Target: the tRNA threonylcarbamoyladenosine biosynthesis protein TsaE from Flavobacteriales.

Target sequence: MTKYINYSIEEIGRTAKIILSLNPSAKIFIFNGEMGSGKTTIIKAIIKELGYEGTVSSPTFPIINEYLNGDKIYHFDFYRIKSRDELLDIGIDEYISSNDWCFIEWPNLIIDMLPDKHIELNIDIISSDNRKLRISYL

Starting minibinder: NLNKIIKSPEDFIEELDKDHGFVYPEEAFKMFLPKLKSMLEKGIYGTAKESIEMFKQFNKEYEEALAQ

Structure prediction before any mutation:
Amino acid sequence: MTKYINYSIEEIGRTAKIILSLNPSAKIFIFNGEMGSGKTTIIKAIIKELGYEGTVSSPTFPIINEYLNGDKIYHFDFYRIKSRDELLDIGIDEYISSNDWCFIEWPNLIIDMLPDKHIELNIDIISSDNRKLRISYL
Amino acid sequence: NLNKIIKSPEDFIEELDKDHGFVYPEEAFKMFLPKLKSMLEKGIYGTAKESIEMFKQFNKEYEEALAQ
């Protein structure tokens, strides 16, 4: 299943609600897009829509932000990661198998490890105030 | 610009991309685009508003068919 939606930053809350509604059983979300496309911004909007209780700013690993909403919510940014071995060293396989929420920027190195029930988001910059999402899921 | 006359598929895509918040399946879009192209080749033109409305109606029927 692949769907499109266009949005602006002003609409990001509504867009986050739509993204969460498309496949309610999926908790793993991967985000593709060039630098400045707004991956972090839409991830934060989605985490806010989940009703997180607060930000855990002292994670064990600096590339992981943790939030709480009954379950744990993890936000990963792999931009500076050079090899899959670095991710295996932090136990990425344990995070993605934990049934916790995972929002992953720059997911290239771990695509092969993802469960079938994941959501892929590709963000294209159309203009300064227009983004196009391509959203793929089973 | 909803009053723009759509004379190419590229014109349609450009104006559709300005319709924020409208969610549509890739398959519905791929099925609609040849229909639009056929109309344009026959000299049947409409505004961006009319062309987007046609796609929205097409998509509604597509999604209703999937729900059966």

All structures and binding effects described here are computed predictions, and none has been measured.

## Step 1: p.His20Asn

The starting design is the first parent sequence. Its loop residue His20 lies against target Asn6, Tyr7, Glu11 and Asn130, hydrogen bonding to the last two. Per the model, p.His20Asn probably impairs recognition of the target. The variant has no reliable placement. Asparagine can still form hydrogen bonds, but may offer too little packing surface.

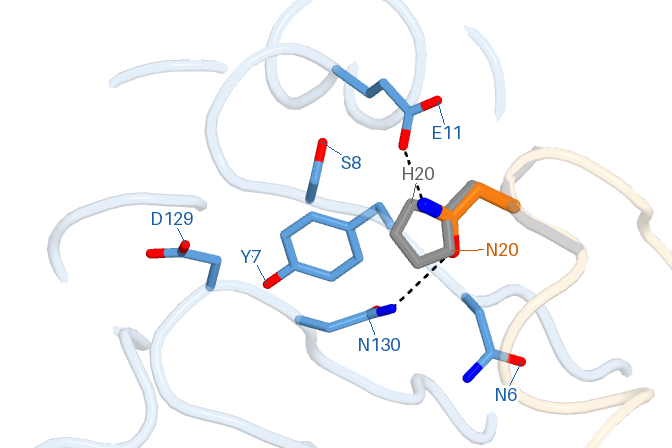
Binder p.His20Asn, with the old side chain gray, the new one orange and target residues, including Asn6, Tyr7, Glu11 and Asn130, blue. Here and below, any dashes link polar atoms that lie close in one sampled model; the text follows the consensus of the predictions, so the two can differ.

## Step 2: p.Gly21Glu

Gly21, in the same binder loop, shares a main-chain hydrogen bond with target Asn6. The predicted effect of p.Gly21Glu on binding is strongly detrimental. No dependable complex emerges. The loop may need glycine's flexibility or small size to meet the target strand.

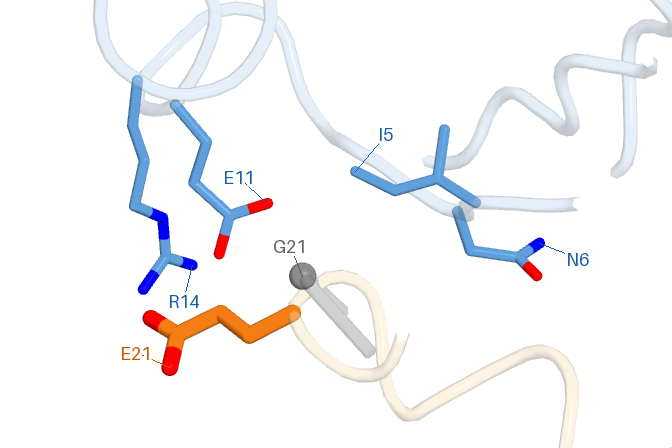
Binder p.Gly21Glu overlaid on the parent pose, with target Ile5, Asn6, Glu11 and Arg14.

## Step 3: p.Glu26His

Glu26, in binder helix 2, rests on target Thr2 and Tyr4, pairing backbones with Thr2 and hydrogen bonding to Tyr4. The p.Glu26His variant is predicted to bind far less tightly than the parent sequence. Its docking is uncertain, but a rigid ring may fit this strand surface poorly.

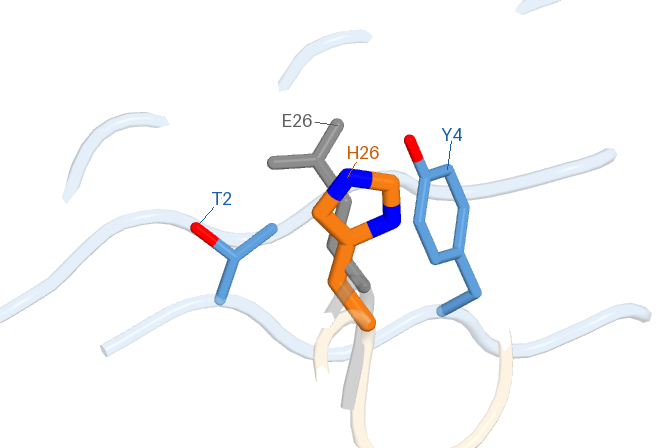
Binder p.Glu26His beside target Thr2 and Tyr4.

## Step 4: p.Asp17Ala

Asp17, in binder helix 1, forms a salt bridge with target Lys132 and backbone-mediated hydrogen bonds with target Asn6 and Asn130. Per the model, p.Asp17Ala probably impairs recognition severely. The binder cannot be placed with confidence, plausibly because a methyl group cannot replace the carboxylate as a polar anchor.

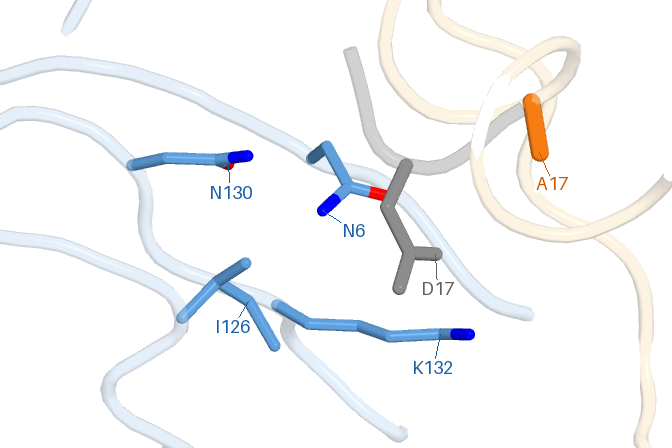
Binder p.Asp17Ala overlaid on the parent pose, with target Asn6, Asn130 and Lys132.

## Step 5: p.His20Leu

Leucine replaces the binder histidine that hydrogen bonds to target Glu11 and Asn130. The computed effect on binding is about neutral, and the parent sequence stays. Leu20 still touches target Asn6, Tyr7 and Asn130, though histidine's hydrogen bonds disappear, as does the bond from binder Asp17 to Asn130. Well-fitted nonpolar packing seems able to compensate.

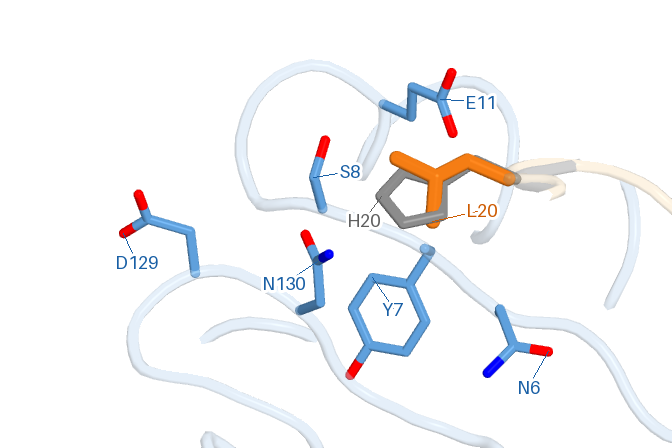
Binder p.His20Leu among target Asn6, Tyr7, Glu11 and Asn130.

## Step 6: p.Asp17Val

Valine puts a branched, nonpolar group where binder Asp17 pairs with target Lys132. The variant is expected to bind much less tightly than the parent sequence. Its position on the target is unresolved. The missing charge is a likely cause, perhaps compounded by valine's low helix propensity.

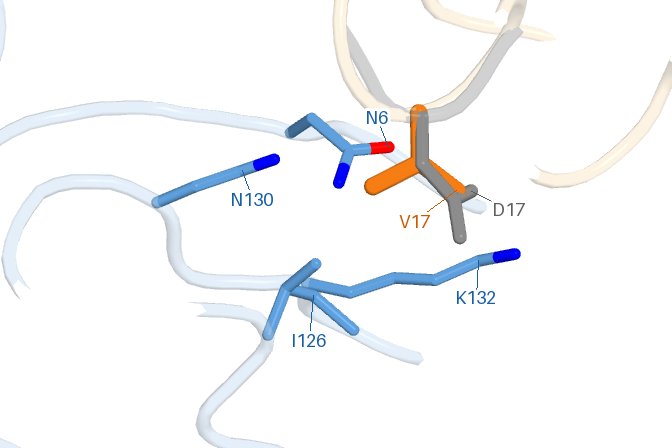
Binder p.Asp17Val overlaid on the parent pose, with target Asn6, Asn130 and Lys132.

## Step 7: p.Glu26Ile

Isoleucine replaces the binder glutamate lying along target Thr2 and Tyr4. Per the model, this substitution probably does major harm to recognition. No trustworthy arrangement results. Isoleucine's side chain cannot hydrogen bond to Tyr4, and its shape may not pack well enough to make up the difference.

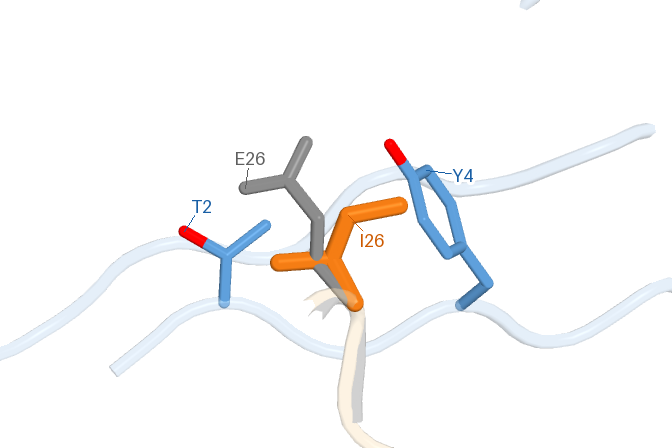
Binder p.Glu26Ile overlaid on the parent pose, with target Thr2 and Tyr4.

## Step 8: p.Glu26Tyr

Tyrosine brings a ring and a hydroxyl to the site where binder Glu26 hydrogen bonds to target Tyr4. The modelled effect on binding is detrimental, though milder than with histidine or isoleucine. The pose is too uncertain to explain that difference, but a large ring may be awkward here.

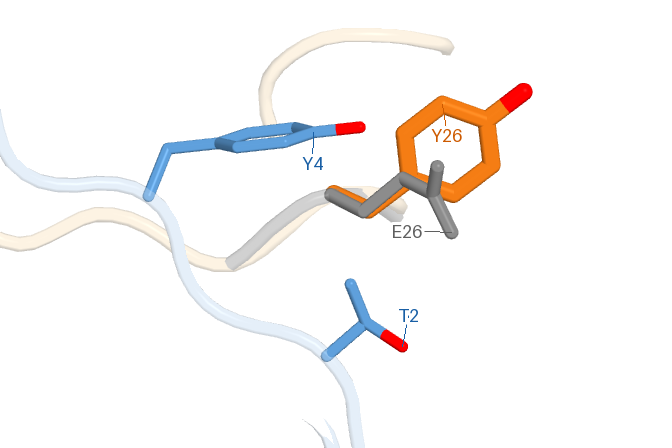
Binder p.Glu26Tyr beside target Thr2 and Tyr4.

## Step 9: p.Asp17Leu

Leucine branches like binder Asp17, which engages target Asn6, Asn130 and Lys132, but is nonpolar. The variant is predicted to bind far more weakly than the parent sequence. It finds no convincing docking mode, suggesting that shape cannot stand in for aspartate's chemistry.

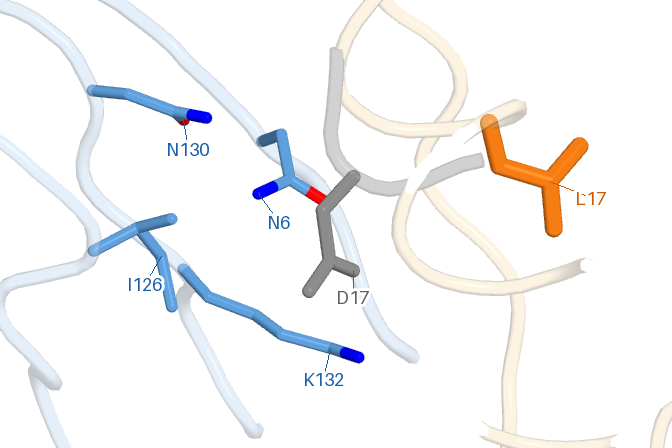
Binder p.Asp17Leu overlaid on the parent pose, with target Asn6, Asn130 and Lys132.

## Step 10: p.His20Tyr

Tyrosine enlarges the binder ring that sits among target Asn6, Tyr7, Glu11 and Asn130. Per the model, p.His20Tyr probably impairs recognition greatly. Its contacts cannot be assigned reliably. Since leucine is tolerated, tyrosine may simply be too long for the space.

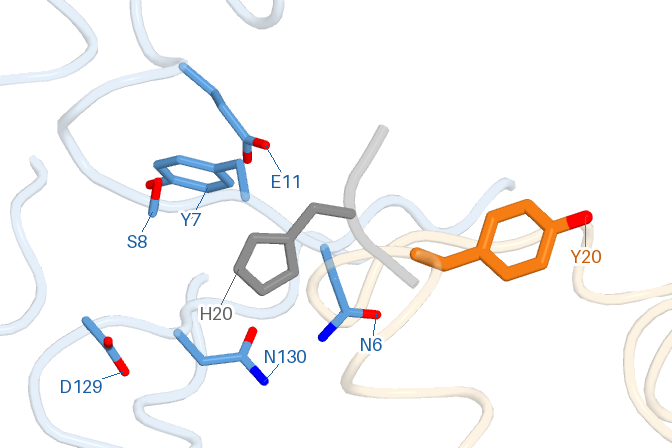
Binder p.His20Tyr overlaid on the parent pose, with target Asn6, Tyr7, Glu11 and Asn130.

## Step 11: p.Lys30Glu

This substitution reverses the charge of Lys30, a residue in binder helix 2 with no persistent target contact. The predicted effect on binding is strongly favorable, and the variant becomes the parent sequence. Glu30 also stays clear of the target, so contacts do not explain the gain. A better charge balance, within the binder or toward the target, is one possibility.

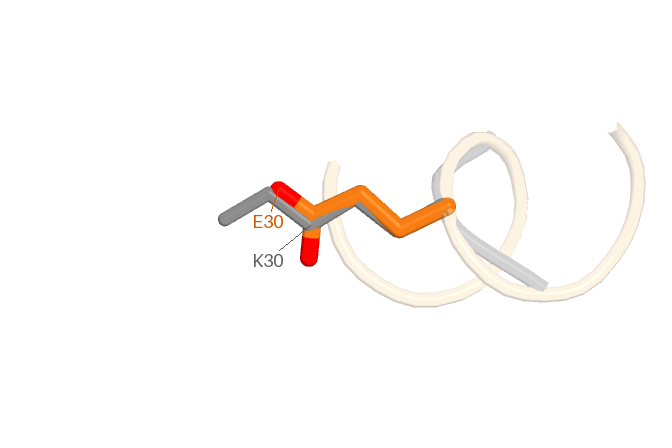
Binder p.Lys30Glu, with no target residue near enough to draw.

## Step 12: p.Gly21Asn

Asparagine adds a side chain where binder Gly21 pairs backbones with target Asn6. The variant is computed to bind much less tightly than the parent sequence. Asn21 keeps that bond, touches target Ile5, Glu11 and Arg14, and hydrogen bonds to target Thr15. The added contacts do not account for the loss. As with glutamate, fitting a side chain here may strain the loop.

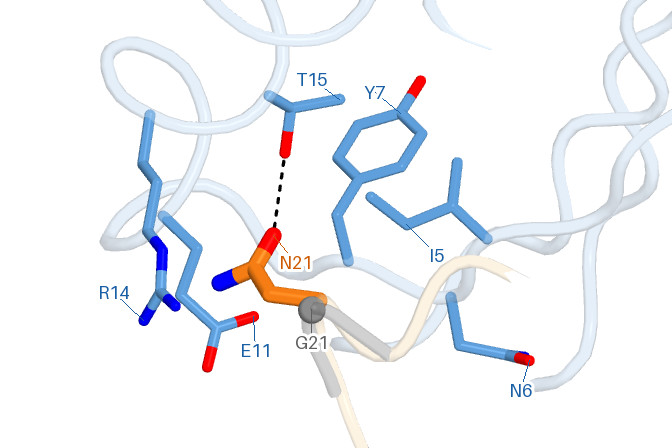
Binder p.Gly21Asn among target Ile5, Asn6, Glu11, Arg14 and Thr15.

## Step 13: p.Lys35Leu

Lys35, in binder helix 2, has no lasting contact with the target. Per the model, p.Lys35Leu probably enhances recognition, and it joins p.Lys30Glu in the parent sequence. Leu35 gains no such contact, so the benefit appears indirect. Leucine may stabilize the helical fold, or shedding more positive charge may help.

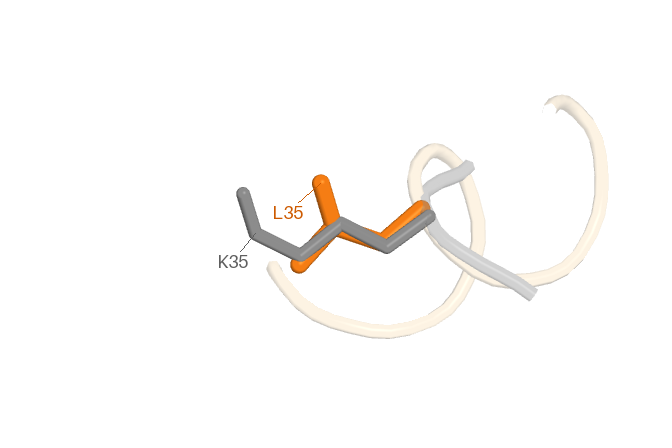
Binder p.Lys35Leu, with no target residue in drawing range.

## Step 14: p.Glu26Gly

In the current parent sequence, Glu26 forms a salt bridge with target Arg134 besides contacting target Thr2 and Tyr4. The expected effect of p.Glu26Gly on binding is highly detrimental. Gly26 retains only the main-chain bond to Thr2. Elsewhere, binder His20 recovers a hydrogen bond to target Asn130 that this parent lacks, and binder Glu63 pairs with target Lys3. These gains apparently cannot offset the lost side-chain contacts, and glycine may also loosen the helix.

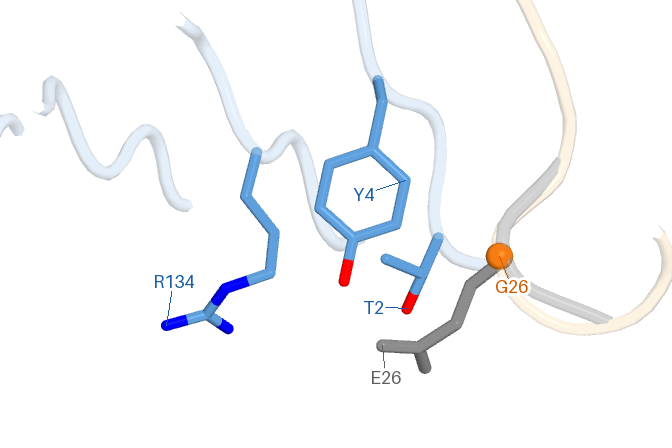
Binder p.Glu26Gly beside target Thr2, Tyr4 and Arg134.

## Step 15: p.Glu26Val

A compact hydrophobic residue replaces the binder glutamate that contacts target Thr2, Tyr4 and Arg134. The variant is predicted to bind about as tightly as the parent sequence, which is retained. Val26 loses the salt bridge and the Tyr4 hydrogen bond, but keeps the backbone pairing and nestles against target Thr2, Lys3 and Tyr4. Snug packing may compensate. The similar isoleucine fares much worse in step 7, but on a different parent, so size need not be the explanation.

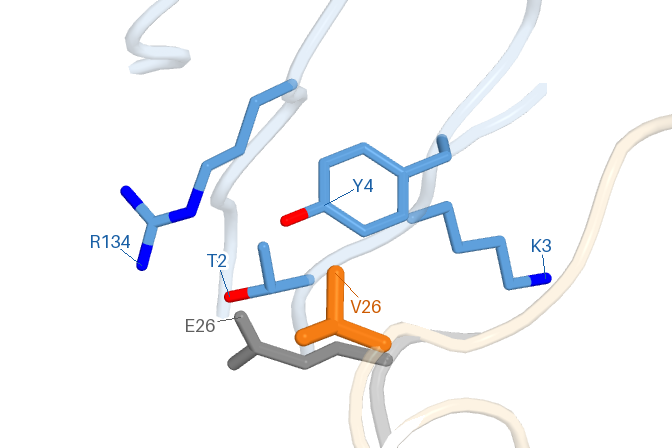
Binder p.Glu26Val beside target Thr2, Lys3, Tyr4 and Arg134.

## Step 16: p.Asp17Ser

Serine offers a neutral hydroxyl where binder Asp17 engages target Asn6, Asn130 and Lys132. Per the model, p.Asp17Ser probably weakens recognition sharply. Ser17 holds only the backbone-mediated bond to Asn130, while binder His20 regains its own bond to that residue. Together with alanine, valine and leucine, this result points to a need for the carboxylate.

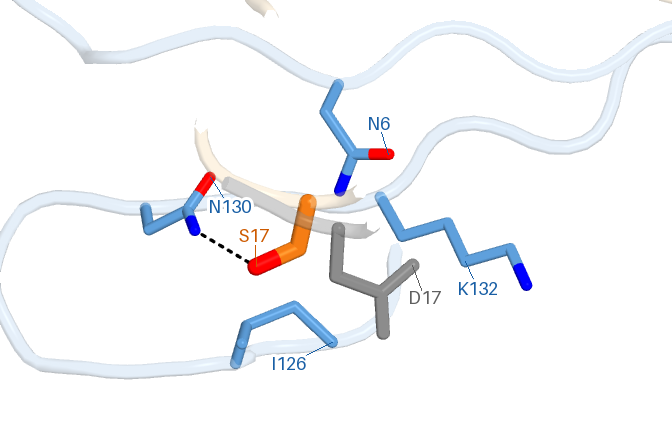
Binder p.Asp17Ser near target Asn6, Ile126, Asn130 and Lys132.

## Step 17: p.Pro25Ser

Pro25, in the binder loop just before helix 2, only grazes target Met1, Thr2 and Lys3. The modelled effect of p.Pro25Ser on binding is favorable, and it is carried into the parent sequence. Ser25 settles against Lys3. Binder His20 hydrogen bonds to target Asn130 again, while in binder helix 3, Glu63 forms a salt bridge with target Lys3 and Leu66 meets target Met1. Releasing proline's backbone constraint may let the whole binder seat more closely.

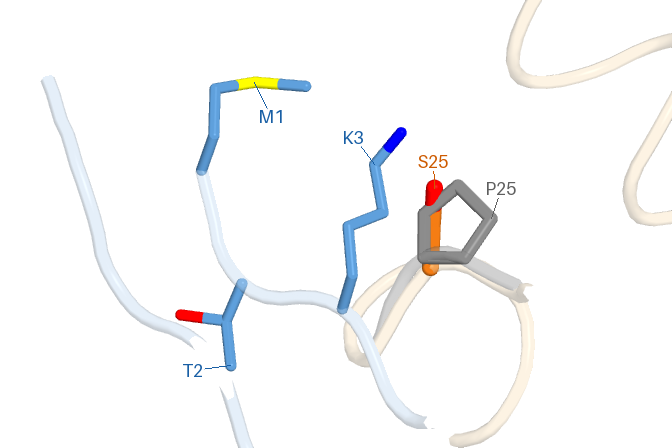
Binder p.Pro25Ser beside target Met1, Thr2 and Lys3.

## Step 18: p.Leu16Phe

Leu16, in binder helix 1, makes only glancing contact with target Asn6. The p.Leu16Phe variant is expected to bind far less tightly than the parent sequence. Phe16 has no stable target contact, and binder Tyr24 loses its hydrogen bond to target Lys132. The larger ring may disturb the internal packing that positions the loop.

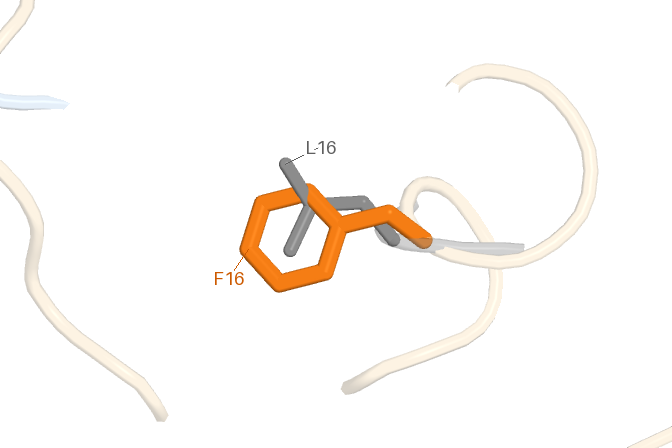
Binder p.Leu16Phe, with no target residue close enough to show.

## Step 19: p.His20Pro

Proline replaces the binder histidine held among target Asn6, Tyr7, Glu11 and Asn130. Per the model, p.His20Pro probably impairs recognition severely, and the parent sequence stands. Pro20 merely brushes Asn6 and Glu11, although binder Leu16 gains a backbone hydrogen bond to Asn6 and binder Asp17 touches target Ile126. Proline likely leaves the site underfilled and may distort the loop.

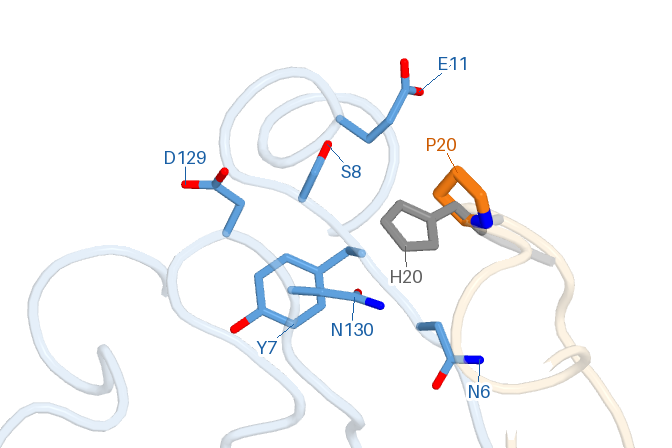
Binder p.His20Pro among target Asn6, Tyr7, Glu11 and Asn130.

## Resulting design

The best design carries p.Pro25Ser+p.Lys30Glu+p.Lys35Leu. It has a confidently modelled interface and is predicted to bind far better than the starting minibinder.

Final sequence: NLNKIIKSPEDFIEELDKDHGFVYSEEAFEMFLPLLKSMLEKGIYGTAKESIEMFKQFNKEYEEALAQ

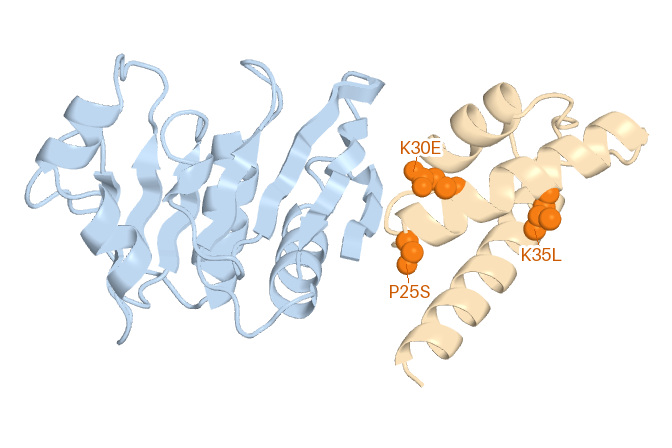
The whole final complex, with the target pale blue, the binder pale orange and the side chains that differ from the start as orange spheres.

## What TsaE wants from a binder

The predictions favor a binder that runs along the target's N-terminal strand, with the backbones of binder Gly21, Tyr24 and Glu26 bonded to target Asn6, Tyr4 and Thr2, respectively. Binder Val23 adds nonpolar packing against target Lys3, Ile5 and Ile18, and binder Tyr24 lies on target Tyr4 and bonds to target Lys132, though neither position is varied here.

On the binder, the clearest preferences are aspartate at 17, facing target Lys132, and glycine at 21. Position 20 favors a medium-sized side chain that packs well, either histidine or leucine. Position 26 accepts glutamate for polar contacts or, in the parent sequence tested, valine for packing. Serine is preferred to proline at 25, and comes with contacts from binder Glu63 and Leu66 to target Lys3 and Met1. Away from the interface, glutamate at 30 and leucine at 35 are both favored over lysine.

The predictions argue against removing the charge at 17, adding a side chain at 21 or placing phenylalanine at 16. They also disfavor asparagine, tyrosine and proline at 20, and glycine, isoleucine, histidine and tyrosine at 26.